The target is the ribosomal-protein-alanine N-acetyltransferase of an Acetobacteraceae bacterium, possibly one domain of it.

Target: MILKSEVEKEKRIMRPICMAHVPLLALIDEKCFASDLCWSADLFRSVLETGGWGEFLMLAEMPIGFYLCRSVAGETEILTLGILPEFQGKGLGKYLMESLFKGAKSYKAEEIFLEVEESNFAARRLYQNSGFKILGRRADYYGKGRDAFVMGFRPVWPE

Starting binder, the first reference: MDIEAVIAAFSADLKPSQVALVREYVEALPDEKIKEAYREVKKELRKSDPDWERVKEIFKKFLGL

Everything below, structures and outcomes alike, was computed by predictive models; nothing was measured at the bench.

## Trial 1: K35R/S48D

Two binder edits were made. K35, on helix 3, lay against the target's A73 and formed a salt bridge with its E110. S48, in the loop after that helix, only grazed the target's R137 and R138.

Checked K35R/S48D in silico; it looked like a wash, and the reference stayed as it was. R35 kept both of K35's contacts and added an H-bond to the backbone of A73, while D48 gained one to the backbone of R137. Both new side chains suited their surroundings, yet the predicted ranking did not move, and the contacts don't say why.

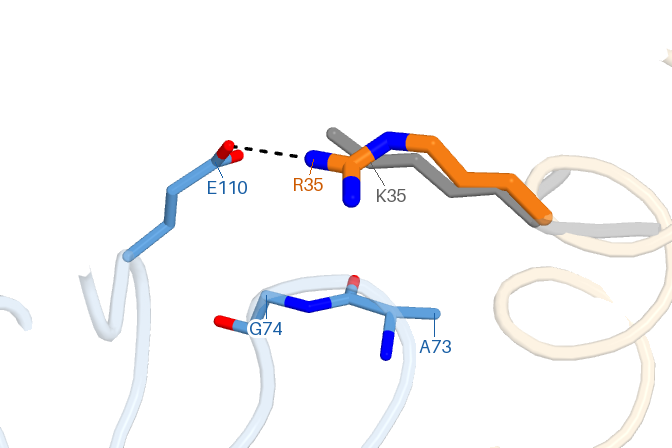
Close-up of K35R beside target residues A73, G74 and E110, with the old side chain gray, the new one orange and the target blue. Each close-up shows one of several predicted models, with close polar atoms joined by dashes; a bond that most other predictions lack is treated as absent in the text.

## Trial 2: K35Q/L45K

K35 was edited again, from the same starting contacts with the target's A73 and E110. L45, further along helix 3, was near the target's R138 without a firm contact.

Predicted binding affinity following K35Q/L45K turned out much lower, and the reference was kept. The model could not settle on a placement for this variant, so its new contacts can't be read. A likely reason is charge: Q35 is neutral and can't pair with E110, and K45 brings a positive charge towards R138. The two effects were not separated.

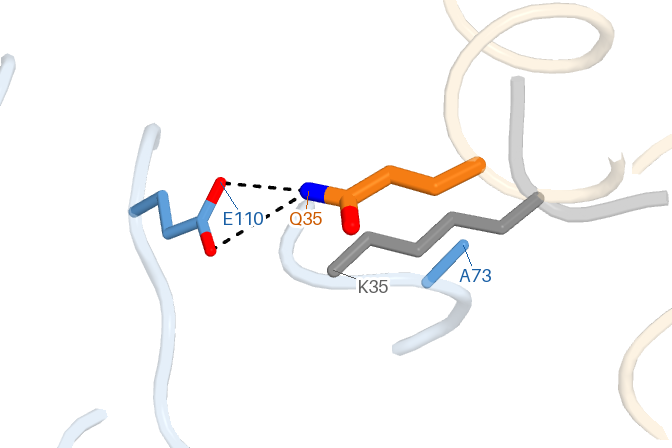
Close-up of K35Q, with target residues A73 and E110.

## Trial 3: A9G/K35R

A9, on helix 1, made only slight contact with the target's R70 and E77. K35 still held A73 and E110.

With A9G/K35R, the binder was predicted to rank above the reference, and it became the new one. G9 touched the target as lightly as A9 had. R35 again lay on A73, bridged to E110 and H-bonded to the backbone of A73. The binder's R46 lost its contact with the target's V150. Arginine plausibly suits a spot offering both an acid and a backbone, but the same K35R edit gave no gain in trial 1, so the credit can't be assigned.

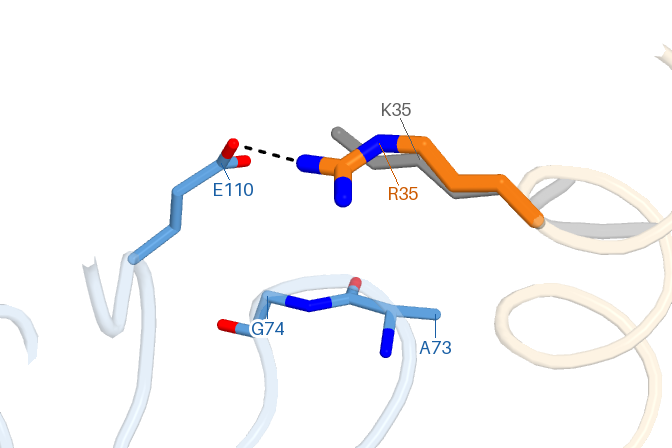
Close-up of K35R, carried with A9G, near target residues A73, G74 and E110.

## Trial 4: E4A/R39K

E4, on helix 1, brushed the target's T50. R39, on helix 3, was far busier: it H-bonded to the backbone of the target's A73, lay against A73 and E75, and formed a salt bridge with E110.

Looked at E4A/R39K next. Predicted call: reduces binding, so neither edit was carried forward. A4 brushed T50 much as before. K39 kept only the salt bridge with E110, and the neighbouring R35 lost its H-bond to the backbone of A73. Lysine carries the same charge as arginine but has fewer groups for H-bonding, which probably explains the thinner contacts.

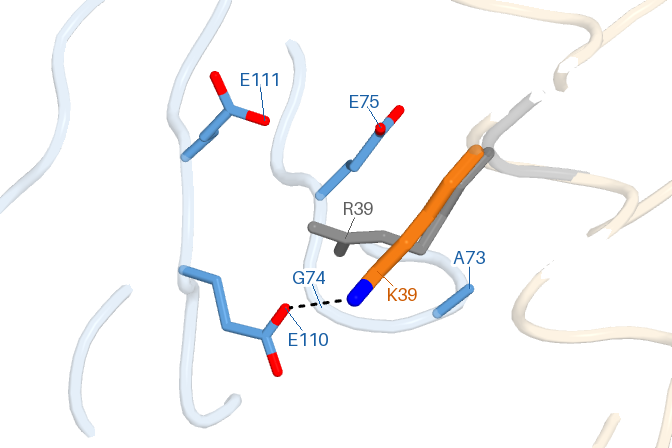
Close-up of R39K among target residues A73, G74, E75, E110 and E111.

## Trial 5: V6F/K42H

V6, on helix 1, sat close to the target's V72 with little contact. K42, on helix 3, formed a salt bridge with the target's E77.

Checked V6F/K42H in silico; it looked like a large binder downgrade, and the reference held. No dependable placement came out, so what F6 and H42 would touch is unknown. Histidine is mostly uncharged at neutral pH, so a weakened pairing with E77 is one plausible cause; the bulk of F6 is another.

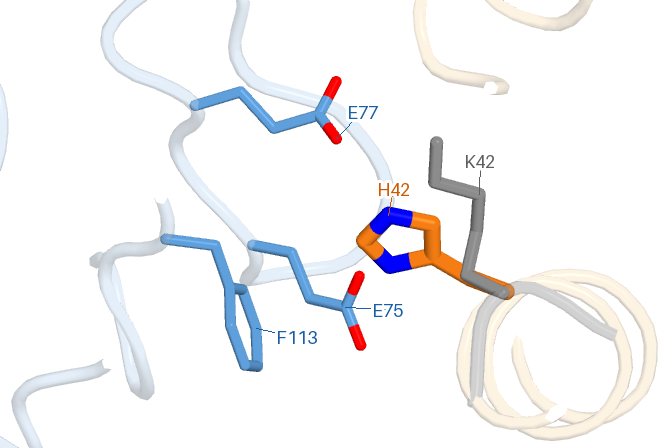
Close-up of K42H, the variant laid onto the earlier design's pose, with target residues E75, E77 and F113.

## Trial 6: E4F/Y38Q/R39Y

Three edits were made together. E4 brushed the target's T50. Y38, on helix 3, rested on V72 and A73. R39 held the backbone of A73, the surfaces of A73 and E75, and the charge of E110.

Predicted binding affinity following E4F/Y38Q/R39Y turned out far lower, and the reference was unchanged. The binding pose was too uncertain to read contacts from. The set removed an aromatic ring from a partly greasy patch and a positive charge from an acidic one, and either loss could plausibly hurt. The trial can't divide the blame.

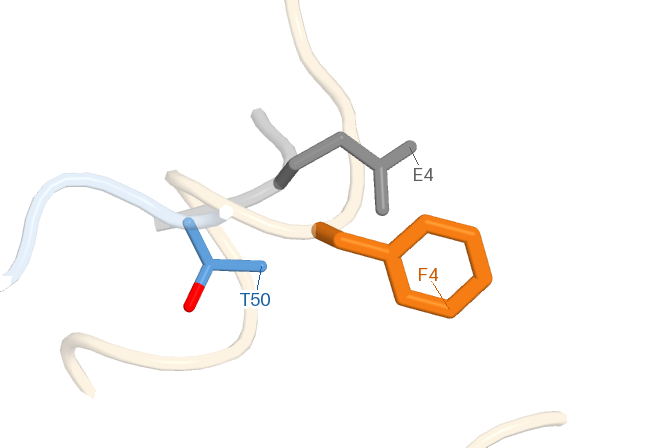
Close-up of E4F, the variant laid onto the earlier design's pose, with target residue T50.

## Trial 7: K47A/S48T

Both edits fell in the loop after helix 3. K47 made slight contact with the target's R138, and S48 with its R137.

With K47A/S48T, the binder was predicted to rank alongside the reference, which was kept. A47 now grazed R137, and T48 lightly touched L135, G136 and R137. Elsewhere, R46 regained contact with the target's V150, while the binder's D13 came near the target's E77 and E115, acid facing acid. Small side chains replaced side chains that had done little, which fits a flat result.

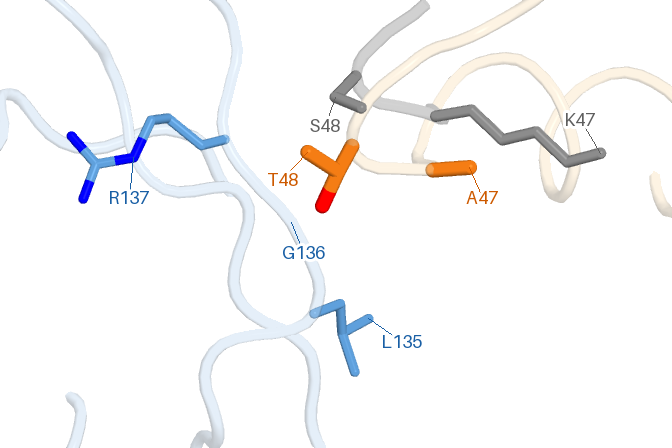
Close-up of S48T and K47A, with target residues L135, G136 and R137.

## Trial 8: A5K/R35H/R46D

A5, on helix 1, lightly touched the target's T50, R70 and V72. R35 lay on A73, H-bonded to its backbone and bridged to E110. R46, near the end of helix 3, formed salt bridges with the target's E75 and E77 and lay against F113.

Looked at A5K/R35H/R46D next. Predicted call: strongly reduces binding, so the reference stayed. The model gave no firm pose. Charge is the likeliest reason: D46 would face two target acids, K5 would sit near the target's R70, and H35 would be a weaker partner for E110.

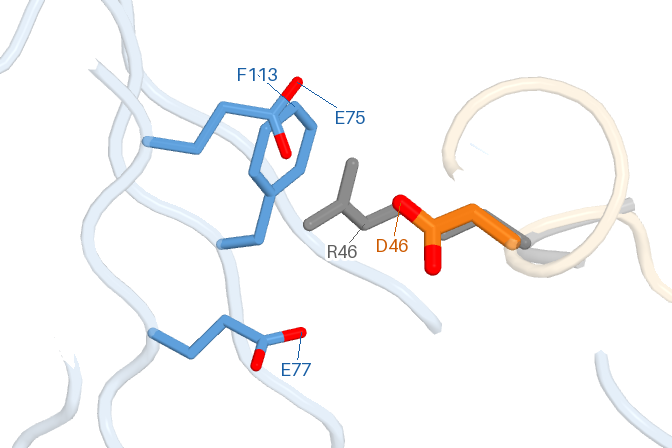
Close-up of R46D, the variant laid onto the earlier design's pose, with target residues E75, E77 and F113.

## Trial 9: A5N/S48D

A5 had only loose contact with the target's T50, R70 and V72, and S48 only grazed R137.

Checked A5N/S48D in silico; it looked like a binder upgrade, and both edits were carried into a new reference. N5 H-bonded to R70 and to the backbone of S71. D48 H-bonded to the backbone of R137 and lay against that residue. The binder's A8 moved its contact from T50 to R70. Polar side chains probably suited these spots because they could H-bond where alanine and serine had not, though the share owed to each edit is unknown.

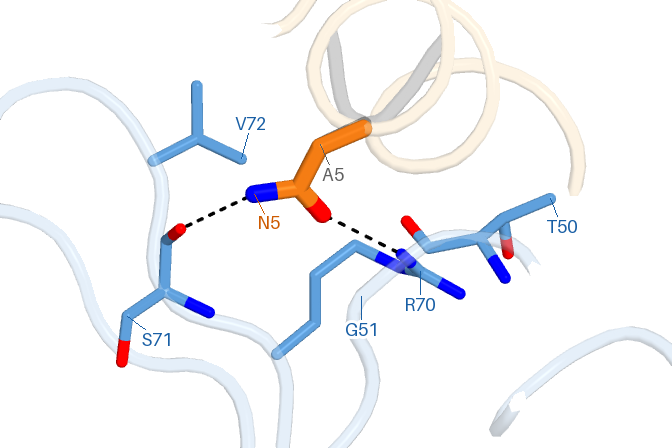
Close-up of A5N, with target residues T50, G51, R70, S71 and V72.

## Trial 10: N5A/R35L

N5 now held the target's R70 and the backbone of S71. R35 rested on A73 and bridged to E110.

Predicted binding affinity following N5A/R35L turned out far lower, and the reference was kept. No reliable pose emerged. Alanine can't make N5's side-chain H-bonds, and leucine has no charge to offer E110. Both losses probably mattered, in proportions this trial can't give.

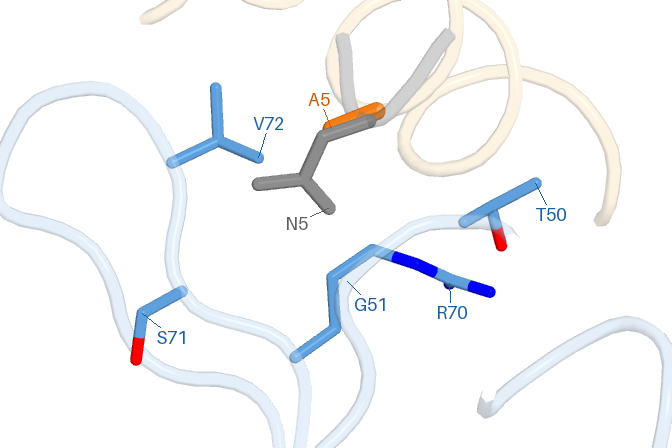
Close-up of N5A, with target residues T50, G51, R70, S71 and V72.

## Trial 11: Y38R/R46K/D48F

Y38 rested on the target's V72 and A73. R46 bridged to E75 and E77 and lay against F113. D48 H-bonded to the backbone of R137.

With Y38R/R46K/D48F, the binder was predicted to rank far below the reference, which was unchanged. The variant's placement was unclear. K46 keeps a positive charge, so charge loss there is not the explanation. F48, however, can't make the side-chain H-bond that D48 made, and R38 gives up an aromatic ring; these are likelier causes, still tangled together.

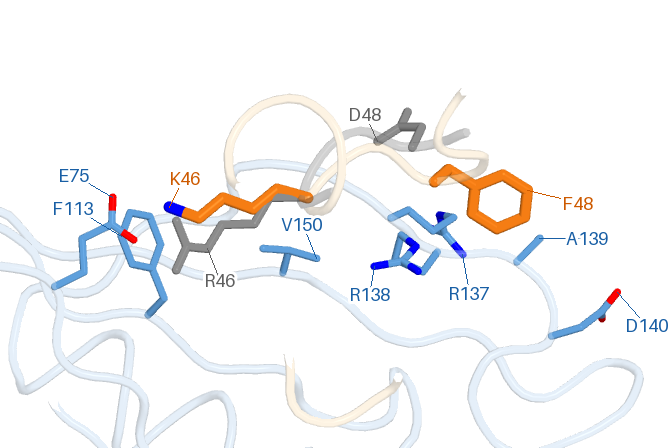
Close-up of R46K and D48F, the variant laid onto the earlier design's pose, with target residues E75, F113, R137, R138, A139, D140 and V150.

## Trial 12: E4I/D48S

E4 brushed the target's T50, and D48 held the backbone of R137.

Looked at E4I/D48S next. Predicted call: strongly reduces binding, and the reference stood. The binder was placed differently on the target: I4 nestled among the target's L24, F56, M58 and P63, and S48 only grazed R45. A greasy side chain at position 4 may have favored that greasy pocket over the original site, though losing D48 could also have loosened the old pose.

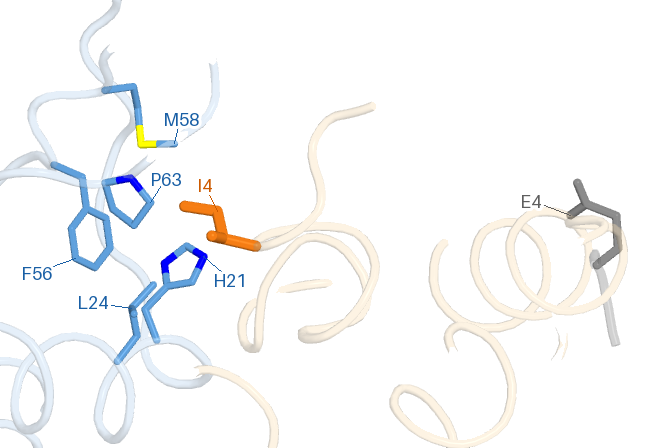
Close-up of E4I, the old binder laid onto the new pose, with target residues H21, L24, F56, M58 and P63.

## Trial 13: A8D/R39Y

A8, on helix 1, lay against the target's R70. R39 H-bonded to the backbone of A73, touched A73 and E75, and bridged to E110.

Checked A8D/R39Y in silico; it looked like a severe binder downgrade, so the reference was kept. No pose could be trusted. Tyrosine can't replace arginine's salt bridge with E110, a likely part of the loss. The effect of D8 can't be told apart from it.

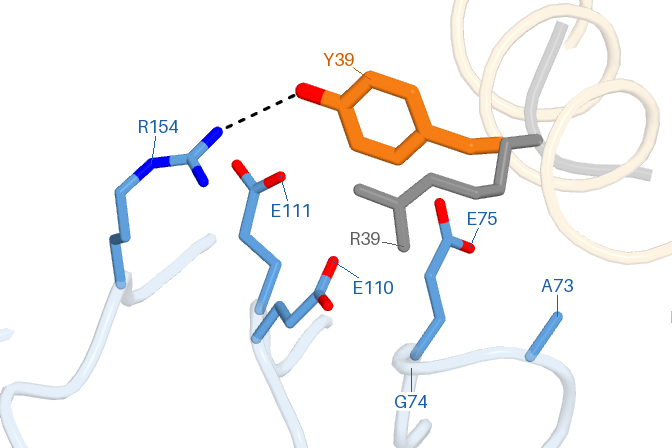
Close-up of R39Y, with target residues A73, G74, E75, E110, E111 and R154.

## Trial 14: V6Y/L45I

V6 now lay against the target's V72. L45 H-bonded to R138 through its own backbone, not its side chain.

Predicted binding affinity following V6Y/L45I turned out far lower, and the reference remained. Y6 still met V72, and I45 kept the backbone H-bond. But N5 lost its H-bonds to R70 and S71, and A8 shifted from R70 back to T50. D13 gained an H-bond and contact with the target's Y141. The larger Y6 may have pushed helix 1 out of its better fit.

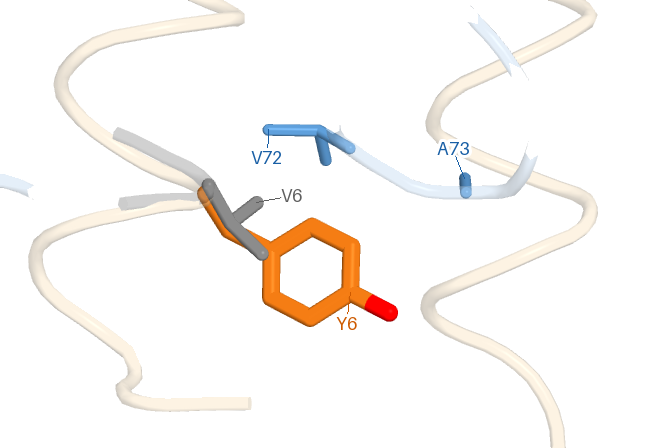
Close-up of V6Y, with target residues V72 and A73.

## Trial 15: A8N/R35H/K47L

A8 touched the target's R70, R35 rested on A73 and bridged to E110, and K47 grazed R138.

With A8N/R35H/K47L, the binder was predicted to rank far below the reference, which was kept. N8 touched T50 instead of R70. H35 stayed on A73 but lost the salt bridge with E110, and L47 grazed R138 as before. The missing charge pairing at position 35 is the clearest likely cause, though not an isolated one.

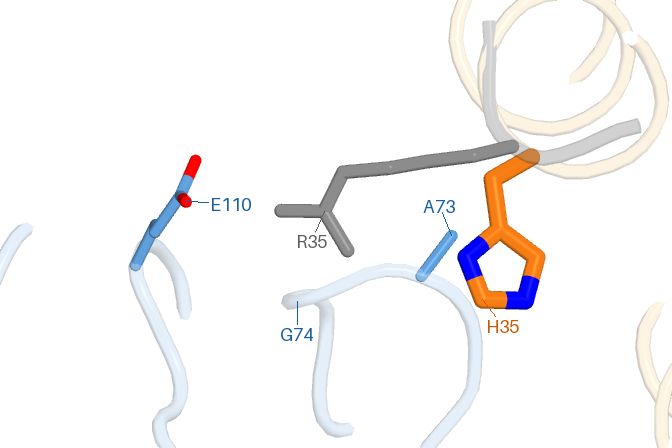
Close-up of R35H, with target residues A73, G74 and E110.

## Trial 16: V6M/D13I

V6 lay against the target's V72. D13, in the loop after helix 1, formed a salt bridge with R138 but also sat near the acid E115.

Looked at V6M/D13I next. Predicted call: strongly reduces binding, and neither edit was kept. M6 still met V72, and N5 now touched it too. I13 only grazed R138. Isoleucine has no charge to pair with R138, which probably contributed.

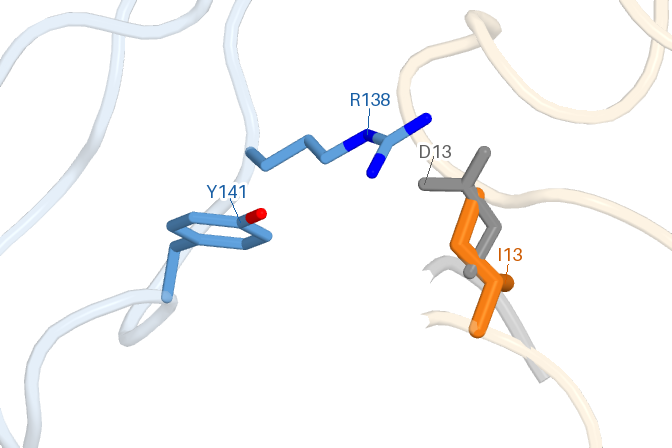
Close-up of D13I, with target residues R138 and Y141.

## Trial 17: F10M/D31E/E57A

F10 on helix 1, D31 on helix 3 and E57 on helix 4 had no lasting contact with the target.

Checked F10M/D31E/E57A in silico; it looked like a binder upgrade, and all three edits entered the new reference. None of the new side chains touched the target either. Elsewhere, D13 exchanged its salt bridge with R138 for an H-bond and contact with Y141, and A8 let go of R70. These contacts don't explain the gain; an effect within the binder itself is possible but not shown.

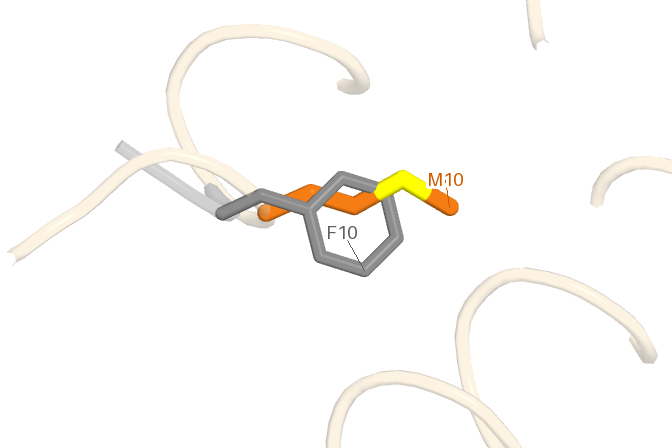
Close-up of F10M, with no target residue near enough to be drawn.

## Trial 18: K47L/R54T

K47 grazed the target's R138, and R54, on helix 4, had no lasting contact with the target.

Predicted binding affinity following K47L/R54T turned out far lower, so the reference stood. L47 grazed R137 and R138, and T54 touched nothing. N5 lost its H-bond to R70, R39 its contact with A73, and L45 its backbone H-bond to R138. The direct contacts of the edited residues don't explain so large a drop.

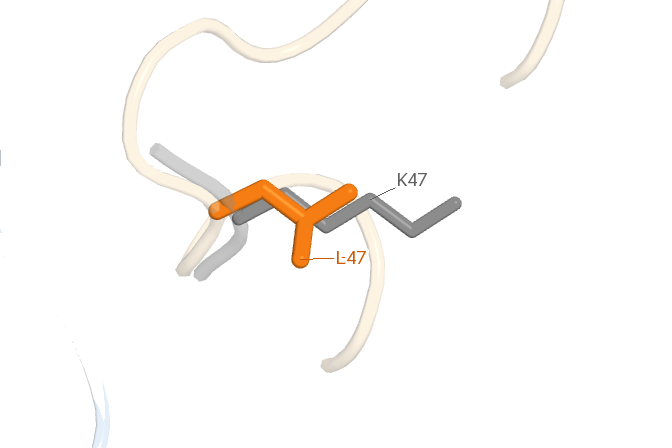
Close-up of K47L, with no target residue near enough to be drawn.

## The best design

The reference set in trial 17 finished as the overall best, predicted to rank far above the starting binder. It carries A5N, A9G, F10M, D31E, K35R, S48D and E57A.

Final binder: MDIENVIAGMSADLKPSQVALVREYVEALPEEKIREAYREVKKELRKDDPDWERVKAIFKKFLGL

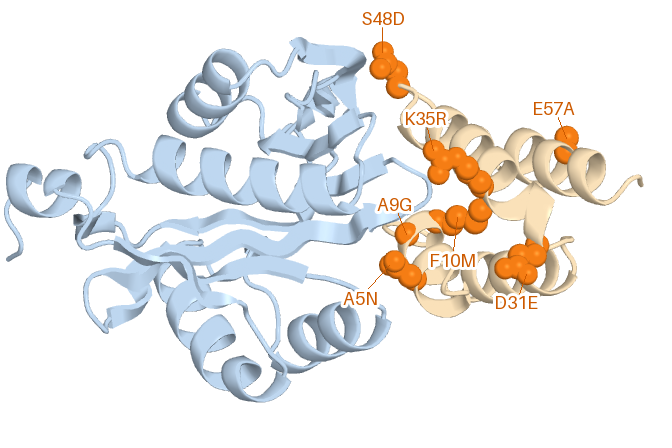
The whole final complex, target pale blue and binder pale orange, with side chains that differ from the start shown as orange spheres.

## What this target wants

The predictions favor a basic face on helix 3, set against the target's acids E75, E77 and E110. Positions 35, 39, 42 and 46 carry it. At 35, arginine kept the charge pairing, while glutamine, histidine and leucine all came with large predicted losses. At 39, arginine looked better than lysine or tyrosine. K42 and R46 are best left alone, though their edits were never tested singly.

Between those charges, Y38 supplies an aromatic surface for V72 and A73; glutamine and arginine there both appeared in failing sets. On helix 1, V6 meets V72, and every larger replacement came with a large predicted loss, so a compact greasy side chain is the safer choice. Position 5 favors asparagine, which can H-bond to R70 and the backbone of S71. Position 8 is best kept small and nonpolar, with the caution that its edits always had company.

In the loops, aspartate at 48 suits the backbone of R137, although its gain came alongside A5N. D13 can serve either R138 or Y141, and a greasy replacement is a risk. Leucine at 47 is also best avoided: both sets containing it fell far, for reasons the contacts leave open.

Finally, touching the target is not everything. The gain from F10M/D31E/E57A came from positions away from the interface, so such residues deserve testing too.